Predicted effects of CDR mutations in a nanobody against a planctomycete dual specificity phosphatase

The target was the catalytic domain of a dual specificity phosphatase from Planctomycetaceae, a member of an enzyme family that removes phosphate from tyrosine as well as from serine and threonine. The site considered here combined helical residues (Leu76, Lys77, Gly78, Ile101, Trp104, Ile105), strand residues (Ile4, Ile5, Leu8) and loop residues (Glu6, Gly7, Gly79, Asp107). It was therefore largely apolar, with an acidic residue at Glu6 and another at Asp107, a basic one at Lys77, and glycines that offered little beyond backbone.

Target sequence: MRPIIEGLVWVGNARDARSLPQLHHAGIRVVVDLAIDEPAAQLSRDLAYCRFPLMDGAEQSDSMLFLAVATVQECLKGGVPTLVACSGGMSRSPAVVAVAIARWIRD

The binder was a nanobody of 125 residues, numbered sequentially along the chain rather than by an antibody scheme.

Starting binder sequence: EVQLLESGGGLVQPGGSLRLSCAASGRTSRILVMGWFRQAPGKGREFVATILTKARRTYYGDSVKGRFTISRDNSKNTAYLQMNSLRAEDTAVYYCAASRRIFPSPKDEDSYDYWGQGTQVTVSS

The two are predicted to dock like this:
């Protein structure tokens, strides 16, 4: 996984979302899982797990996309270390994070 | 543009405390990051501390963690650096820095767009 804002928000793939040693080392408290094409992750009970399945490259449900963006935006505002993951970590998760950061800056 | 003005530097004995202030003026509405660097004689600039203006997130250099605290007044364009348990190696010119960009690394001075003129801190017995 790679940091977008050091210590605050990362983007990653499905393997990153399931790597508990890596999540704990980074201090991640929230995992936002966007991968409709992956099964739900099994994470430790001390992590918040928020799944908002999004189609890769396809038109999304407005409500699902809104909730994903709103969740990441609230994590940014609260200073909560968050991983946003999709299957490959290269399209859906960077896009959601970029929108959430843009909304957070303008707020 | 943004102008940064440091204050609060001075001479202090080892073990003492100082509080630095950095007042930002000009077009400050989009400042996302405010922080402090320091430069001792014959050395490069060293990251000290940084705070995000829109989140509850602070960052500290290893040499100052546990002794220094960065804070910001939510209603003001002012950042503070409380320096406790000061040591001779803390002697330096302290620079306030700020950025309007999402930073890739708070420890990288190239992440910061605006800089103050510096304030001298001298720790001597």
């Amino acid at each position: 996984m790679r940091p977008i804002i050091e210590g605050l928000v990362w983007v990653g793939n499905a393997r990153d979302a399931r790597s508990l040693p890596q999540l704990h080392h980074a201090g991640i408290r929230v995992v936002v899982d966007l991968a409709i094409d992956e099964p739900a992750a099994q994470l430790s009970r001390d992590l918040a797990y928020c799944r908002f399945p999004l189609m890769d490259g396809a038109e999304q449900s407005d409500s699902m996309l809104f909730l994903a963006v709103a969740t990441v935006q609230e994590c940014l505002k609260g200073g909560v270390p968050t991983l946003v993951a999709c299957s490959g970590g290269m399209s859906r998760s960077p896009a959601v994070v970029a929108v959430a950061i843009a909304r957070w800056i303008r707020d | 543009e943004v102008q940064l003005l440091e204050s609060g530097g001075g001479l202090v004995q080892p073990g003492g405390s100082l509080r630095l202030s950095c007042a930002a003026s000009g077009r400050t509405s989009r400042i996302l990051v405010m922080g402090w660097f320091r430069q001792a004689p014959g050395k490069g600039r060293e990251f000290v501390a940084t705070i995000l203006t829109k989140a509850r997130r602070t960052y500290y250099g290893d040499s100052v963690k546990g002794r220094f605290t960065i804070s910001r007044d939510n209603s003001k364009n002012t950042a503070y650096l409380q320096m406790n348990s000061l040591r001779a190696e803390d002697t330096a010119v302290y620079y306030c820095a700020a950025s309007r960009r999402i930073f890739p690394s708070p420890k990288d001075e190239d992440s910061y767009d605006y800089w103050g003129q510096g304030t001298q801190v001298t720790v001597s017995s």

All structures and all binding outcomes below were computed, and none was measured. The starting sequence had no reliably predicted placement on the target, so its contacts could not be assigned. Each design was compared with the parent sequence, meaning the best one found up to that point.

The first design carried p.Tyr59Trp/Ile102Arg/Ser105Asn, with position 59 in CDR2 and the other two in CDR3. No dependable contacts were known for the original residues. Mutant p.Tyr59Trp/Ile102Arg/Ser105Asn; the target binding was predicted to be diminished, and the parent sequence was kept. The new side chains could not be placed with confidence either, so the structures gave no reason for the decline.

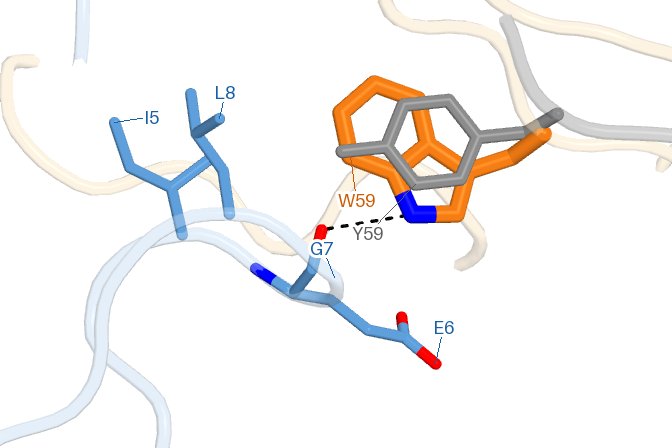
Close-up of p.Tyr59Trp, with the old side chain in gray, the new one in orange and target residues Ile5, Glu6, Gly7 and Leu8 in blue. Here and below, any dashes link polar atoms that lie close in one sampled model; the description keeps to bonds found in a majority of the models.

The second design changed one CDR2 residue, p.Ala55Ser, which adds a hydroxyl to a very small side chain. The contacts of Ala55 were still unknown. With p.Ala55Ser, the overall complex was modelled as more loosely bound, and the mutation was dropped. Ser55 had no trustworthy placement, and the cause stayed open.

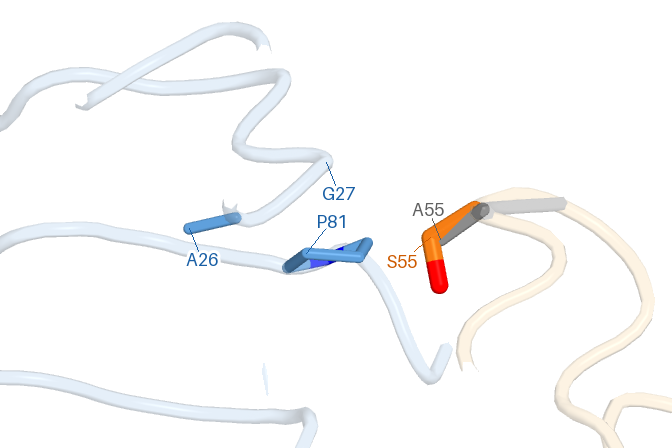
Close-up of p.Ala55Ser, the old binder laid onto the new pose, with target residues Ala26, Gly27 and Pro81.

Two neighbouring CDR2 residues were then replaced in p.Arg57Lys/Thr58Ala, again without known contacts for the originals. Assuming the binder acquired p.Arg57Lys/Thr58Ala, the complex with the target was expected to be more stable, and this became the parent sequence. A confident interface now appeared. The Lys57 side chain hydrogen-bonded to the backbone of target Gly7 and packed against that glycine, whereas Ala58 made no lasting contact. Lysine kept the positive charge of arginine, but the two mutations were not separated, so neither can be credited alone.

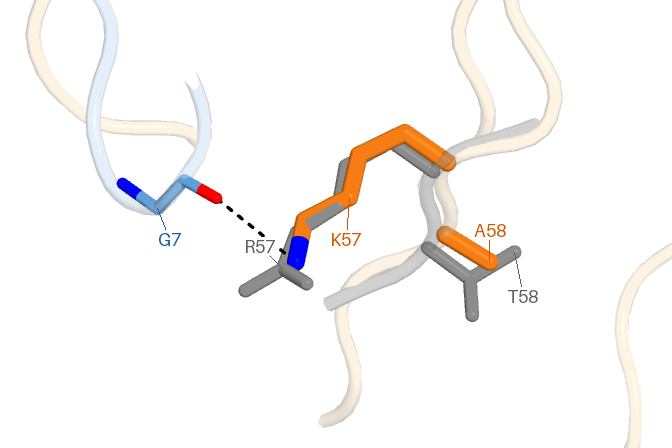
Close-up of p.Arg57Lys/Thr58Ala, with target residue Gly7.

The next design was p.Leu52Gln in CDR2. Leu52 made only light contact with the target's Leu8 and Trp104. With p.Leu52Gln in place, the target was predicted to be engaged far worse than by the running best, and the parent sequence stood. The confident placement was lost. Glutamine is polar, and probably suited these apolar neighbours less well than leucine.

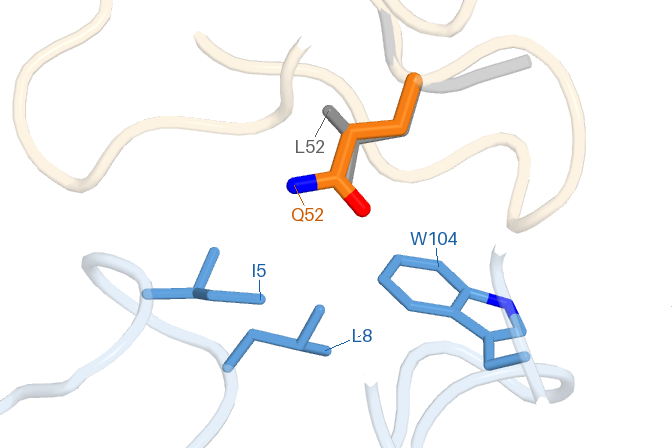
Close-up of p.Leu52Gln, the variant laid onto the earlier design's pose, with target residues Ile5, Leu8 and Trp104.

Position 52 was changed again in p.Leu52Val/Pro104Met. Leu52 still lightly met target Leu8 and Trp104, and Pro104, in CDR3, grazed target Glu6. Affinity of the binder for the target following p.Leu52Val/Pro104Met, with the running best as reference, was computed to decrease strongly, and neither mutation was retained. Once more no reliable placement remained. Valine is apolar but shorter than leucine, so reduced reach may have contributed; the share of Pro104Met is unknown.

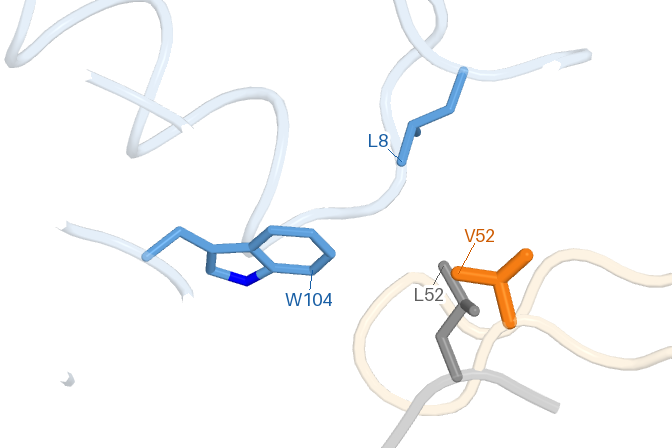
Close-up of p.Leu52Val, with target residues Leu8 and Trp104.

A single CDR2 mutation followed, p.Arg56Pro. Arg56 lay lightly against the target's Lys77, Gly78 and Gly79. The p.Arg56Pro variant was a keeper, predicted to bind the target far better, and it became the parent sequence. Pro56 packed against target Gly78. Proline is compact, apolar and unusually rigid, which may have suited a loop lying against glycine.

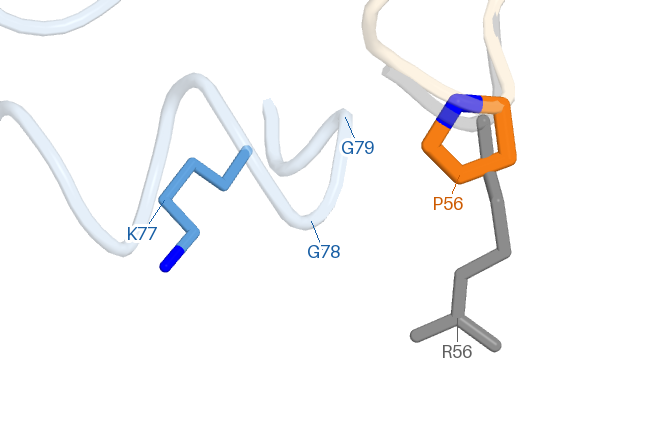
Close-up of p.Arg56Pro, with target residues Lys77, Gly78 and Gly79.

The triple mutant p.Leu52Met/Ser105Arg/Pro106Ile came next. Leu52 now packed on target Trp104, while Ser105 brushed target Glu6 and Pro106 packed against the same glutamate. Mutant p.Leu52Met/Ser105Arg/Pro106Ile; the target binding was predicted to be diminished, and the parent sequence was kept. Met52 packed on both Leu8 and Trp104 of the target. Arg105 still only brushed Glu6, with no salt bridge, and Ile106 packed there and added a hydrogen bond from its own backbone. A backbone-to-backbone hydrogen bond between Pro104 and Glu6 disappeared. These mixed changes did not clearly explain the result.

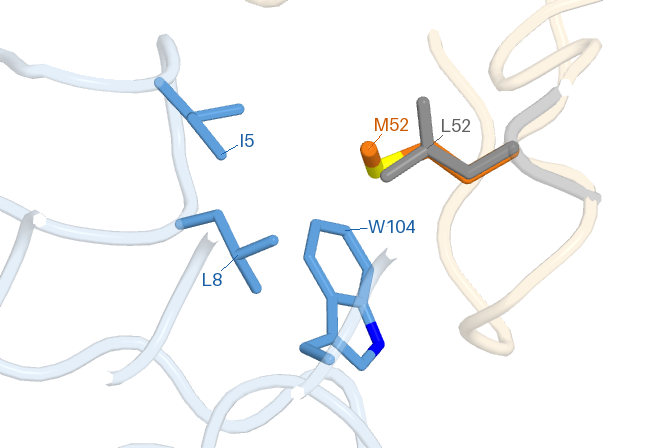
Close-up of p.Leu52Met, with target residues Ile5, Leu8 and Trp104.

p.Ala55Ser was then examined alone in the improved parent. Here Ala55 made slight contacts with the target's Leu76, Lys77, Gly79 and Trp104. With p.Ala55Ser, the overall complex was modelled as more loosely bound, and alanine was retained. Yet the Ser55 side chain hydrogen-bonded to the backbone of target Leu76 and packed on Trp104, and binder Lys57 gained packing on Leu8. The visible contacts therefore did not account for the decline.

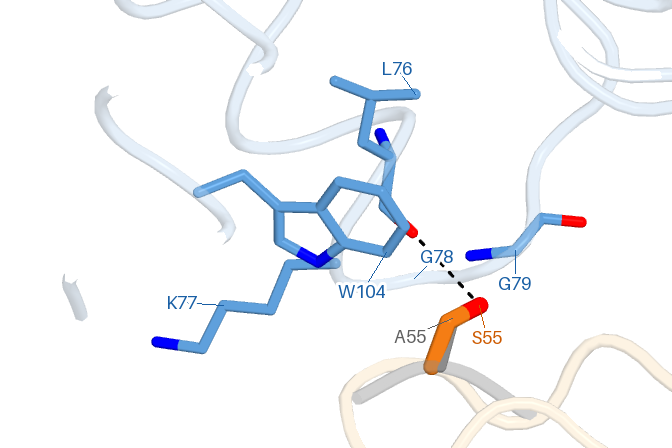
Close-up of p.Ala55Ser, with target residues Leu76, Lys77, Gly78, Gly79 and Trp104.

Two adjacent CDR2 positions were altered in p.Pro56Asp/Lys57Asn. Pro56 packed on target Gly78, and the Lys57 side chain both hydrogen-bonded to the backbone of Gly7 and packed on it. Assuming the binder acquired p.Pro56Asp/Lys57Asn, the complex with the target was expected to be far less stable, and the pair was discarded. The confident interface vanished. Loss of the compact proline and of the long, charged lysine are both plausible causes, which this design could not separate.

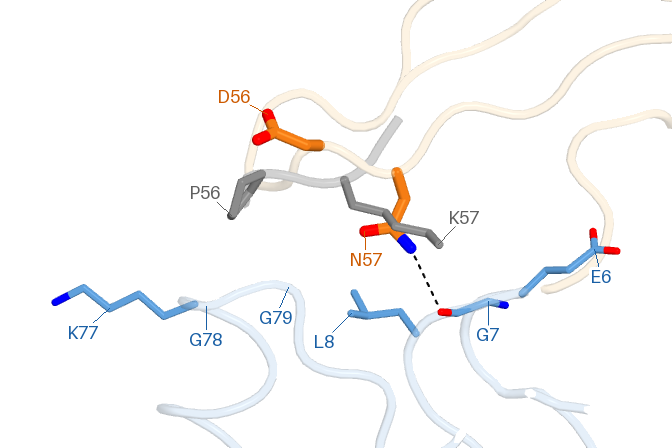
Close-up of p.Pro56Asp/Lys57Asn, with target residues Glu6, Gly7, Leu8, Lys77, Gly78 and Gly79.

The mutation p.Lys54Tyr replaced a well-connected CDR2 residue. Lys54 hydrogen-bonded through its backbone to target Trp104, packed on Trp104 and Ile105, and hydrogen-bonded through its side chain to the backbone of Asp107. With p.Lys54Tyr in place, the target was predicted to be engaged far worse than by the running best, and Lys54 was kept. No dependable placement survived. Tyrosine lacks the positive charge of lysine, which probably suited the surroundings of the acidic Asp107.

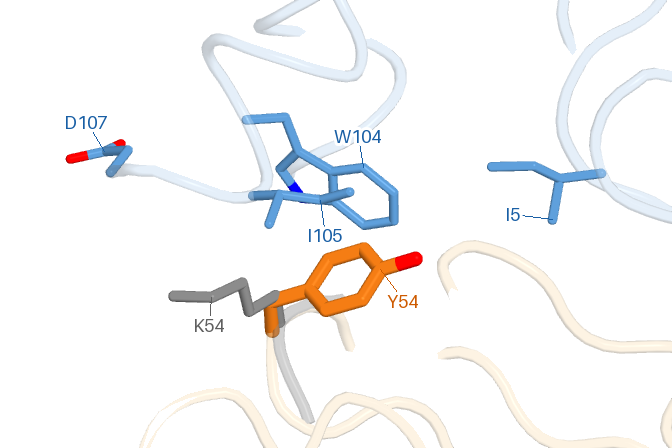
Close-up of p.Lys54Tyr, the variant laid onto the earlier design's pose, with target residues Ile5, Trp104, Ile105 and Asp107.

A CDR2 and a CDR3 residue were combined in p.Pro56Val/Ser105Tyr. Pro56 packed on target Gly78, and Ser105 touched Glu6 only lightly. Affinity of the binder for the target following p.Pro56Val/Ser105Tyr, with the running best as reference, was computed to decrease, and the parent sequence stood. Val56 made only faint contact with the target's Lys77 and Gly79. Tyr105 packed on Pro3 and Glu6, and Ala55 on Trp104, but Leu52 no longer packed on Trp104, nor Pro106 on Glu6. The weaker fit at position 56 may have mattered, though the two mutations were not isolated.

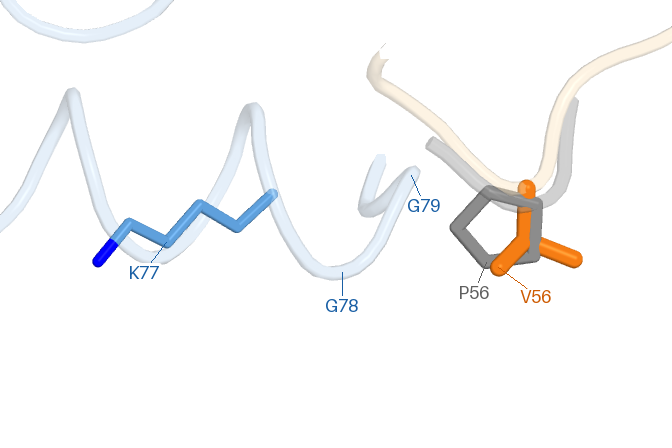
Close-up of p.Pro56Val, with target residues Lys77, Gly78 and Gly79.

The next design, p.Leu52Phe/Ala55Ser, placed an aromatic ring where Leu52 packed on target Trp104, and a hydroxyl where Ala55 lightly touched Leu76, Lys77, Gly79 and Trp104. The p.Leu52Phe/Ala55Ser variant was a drop, predicted to bind the target worse. Phe52 packed on Ile5 and Trp104 of the target, and the Ser55 side chain hydrogen-bonded to the backbones of Leu76 and Gly79. On contacts alone this looked favorable, so the decline remained unexplained.

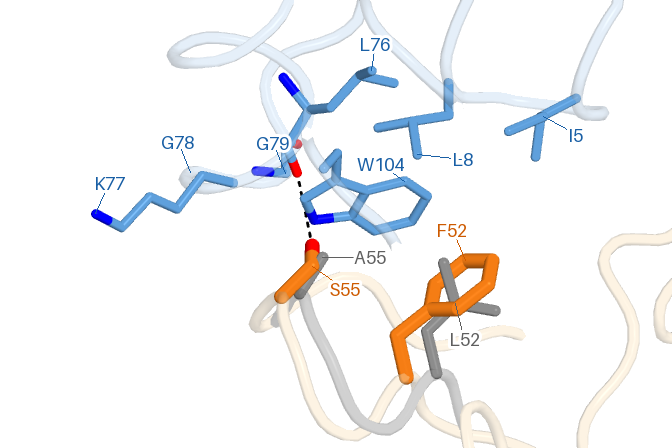
Close-up of p.Leu52Phe/Ala55Ser, with target residues Ile5, Leu8, Leu76, Lys77, Gly78, Gly79 and Trp104.

In CDR3, p.Phe103Ile exchanged an aromatic side chain for a smaller aliphatic one. Phe103 made slight contact with target Ile5. Mutant p.Phe103Ile; the target binding was predicted to be preserved, with no gain that would replace the parent sequence. Ile103 touched Ile5 just as lightly, although Leu52 no longer packed on Trp104. Both side chains are apolar, which may be why the exchange was tolerated.

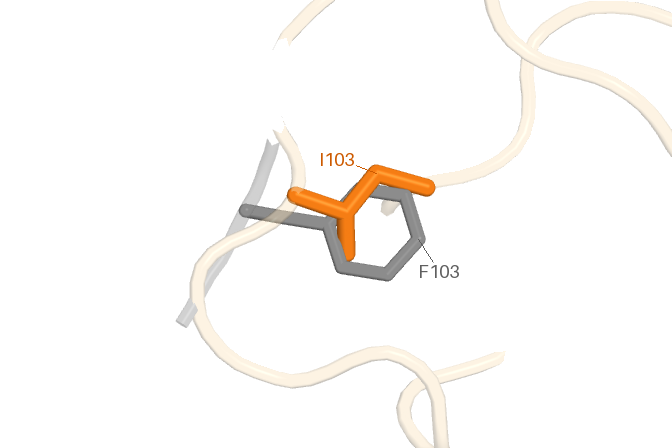
Close-up of p.Phe103Ile, with no target residue close enough to be drawn.

p.Pro56Asp was next tested by itself, against a proline that packed on target Gly78. With p.Pro56Asp, the overall complex was modelled as much more loosely bound, and Pro56 was retained. Asp56 only skimmed the target's Lys77, Gly78 and Gly79. It formed no salt bridge with the lysine, so its negative charge apparently did not compensate for the lost proline packing.

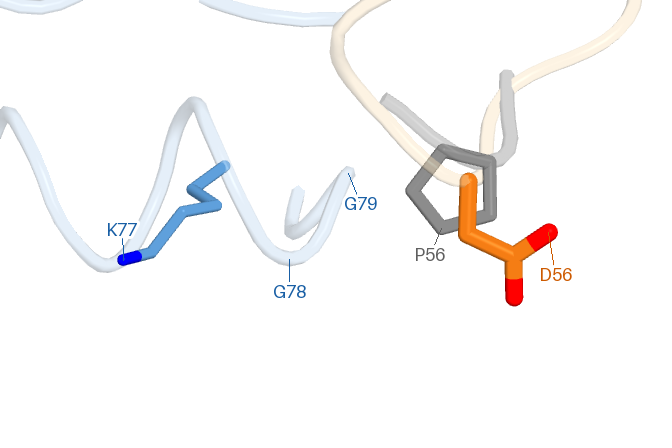
Close-up of p.Pro56Asp, with target residues Lys77, Gly78 and Gly79.

Another CDR3 mutation, p.Arg101Asn, removed a charged side chain that had no lasting contact with the target. Assuming the binder acquired p.Arg101Asn, the complex with the target was expected to be about as stable as before, and the parent sequence stayed unchanged. Asn101 also made no steady contact. Elsewhere, Phe103 packed on target Ile5 and Lys107 formed a salt bridge with Glu6, while the Lys57 hydrogen bond to Gly7, the packing of Ile102 on Ile105 and the Pro104 backbone bond to Glu6 were lost. These gains and losses may have offset one another.

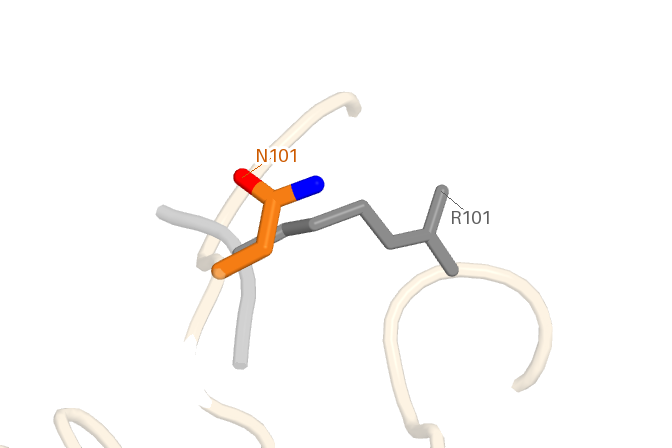
Close-up of p.Arg101Asn, with no target residue close enough to be drawn.

The triple mutant p.Pro56Tyr/Phe103Ile/Pro104Leu affected three contacting residues. Pro56 packed on target Gly78, Phe103 lightly met Ile5, and Pro104 shared a backbone-to-backbone hydrogen bond with Glu6. With p.Pro56Tyr/Phe103Ile/Pro104Leu in place, the target was predicted to be engaged far worse than by the running best, and all three were rejected. The reliable placement was lost. Because Phe103Ile alone had been tolerated, the other two mutations, or the combination, were the likelier cause.

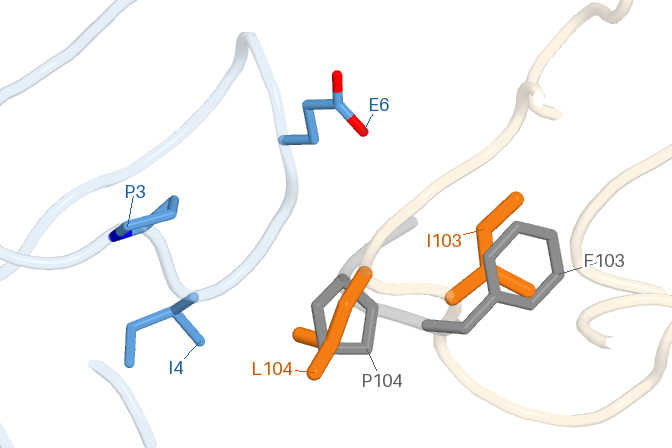
Close-up of p.Phe103Ile/Pro104Leu, with target residues Pro3, Ile4 and Glu6.

Another triple mutant was p.Ala55Ser/Arg100Glu/Tyr112Phe. Ala55 lightly touched the target's Leu76, Lys77, Gly79 and Trp104, whereas Arg100 and Tyr112, both in CDR3, had no steady contact. Affinity of the binder for the target following p.Ala55Ser/Arg100Glu/Tyr112Phe, with the running best as reference, was computed to increase, and this became the parent sequence. Ser55 added a light touch on Leu8, and Glu100 and Phe112 remained without contact. Phe103 now packed on Ile4 and Ile5, and Lys107 formed a salt bridge with Glu6. The Lys57 hydrogen bond to Gly7, the Ile102 packing on Ile105 and the Pro104 backbone bond to Glu6 were lost. Much the same exchange had accompanied Arg101Asn without a gain, so contacts alone did not explain the improvement, nor could it be assigned to one mutation.

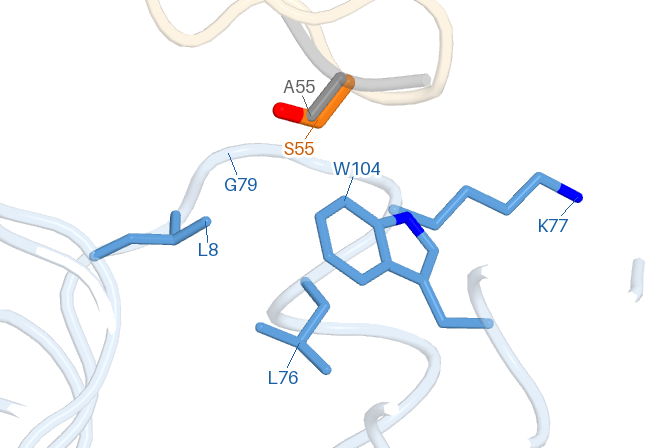
Close-up of p.Ala55Ser, with target residues Leu8, Leu76, Lys77, Gly79 and Trp104.

The design p.Ser55Trp/Pro56Leu/Lys107His altered two CDR2 residues and one in CDR3. Ser55 lightly touched the target's Leu8, Leu76, Lys77, Gly79 and Trp104, Pro56 packed on Gly78 and Gly79, and Lys107 held its salt bridge with Glu6. The p.Ser55Trp/Pro56Leu/Lys107His variant was a drop, predicted to bind the target far worse. No confident interface remained. Tryptophan is much larger than serine and may not have fitted at position 55, but the three effects were not separated.

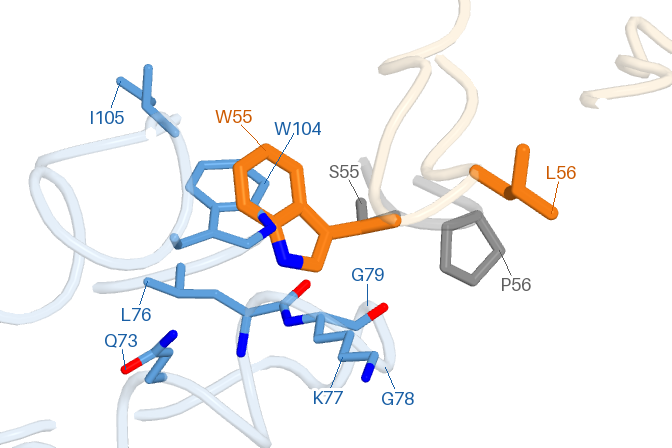
Close-up of p.Ser55Trp/Pro56Leu, the variant laid onto the earlier design's pose, with target residues Gln73, Leu76, Lys77, Gly78, Gly79, Trp104 and Ile105.

The overall best was therefore the design that introduced p.Ala55Ser/Arg100Glu/Tyr112Phe on top of Arg56Pro and Arg57Lys/Thr58Ala. It was predicted to bind far better than the starting sequence, through a confidently modelled interface.

Final binder sequence: EVQLLESGGGLVQPGGSLRLSCAASGRTSRILVMGWFRQAPGKGREFVATILTKSPKAYYGDSVKGRFTISRDNSKNTAYLQMNSLRAEDTAVYYCAASERIFPSPKDEDSFDYWGQGTQVTVSS

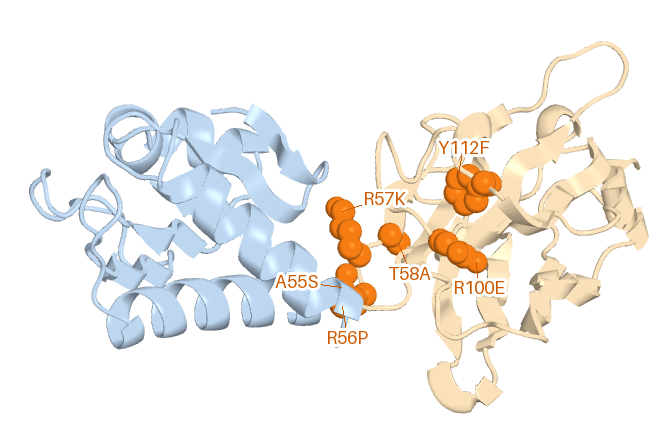
The whole final complex, with the target in pale blue, the binder in pale orange and the side chains that differ from the start as orange spheres.

For this target, the predictions favored a CDR2 built around Leu52, Lys54 and Pro56. Position 52 called for an apolar side chain against target Trp104, with leucine preferred: glutamine alone was much worse, and valine, methionine and phenylalanine also fell short, though only in combinations. Position 54 favored lysine, which served Trp104, Ile105 and Asp107; tyrosine was a poor substitute. Position 56 favored proline against Gly78 and Gly79. It greatly improved on arginine, aspartate alone was much worse, and designs with valine, tyrosine or leucine there also declined.

Other lessons were less certain. Lys57 packed on Gly7, but its arrival and its replacement were both tested alongside other mutations. Position 55 favored a small residue. Serine alone was worse than alanine, yet it was accepted together with Arg100Glu and Tyr112Phe, so its value seemed to depend on context. Tyr59, whose side chain hydrogen-bonded to the backbone of Glu6 in the final model, was replaced only within a group.

In CDR3, the predictions favored apolar residues at 102 and 103, facing Ile4, Ile5, Ile101 and Trp104; isoleucine in place of Phe103 was tolerated. A positive charge at 107 suited Glu6, although its loss was never tested alone. Leu32 in CDR1 packed on Ile105 and was never varied. The clearest things to avoid were a polar glutamine at 52, tyrosine at 54 and aspartate at 56; a bulky residue at 55 was also suspect, though not proven harmful by itself.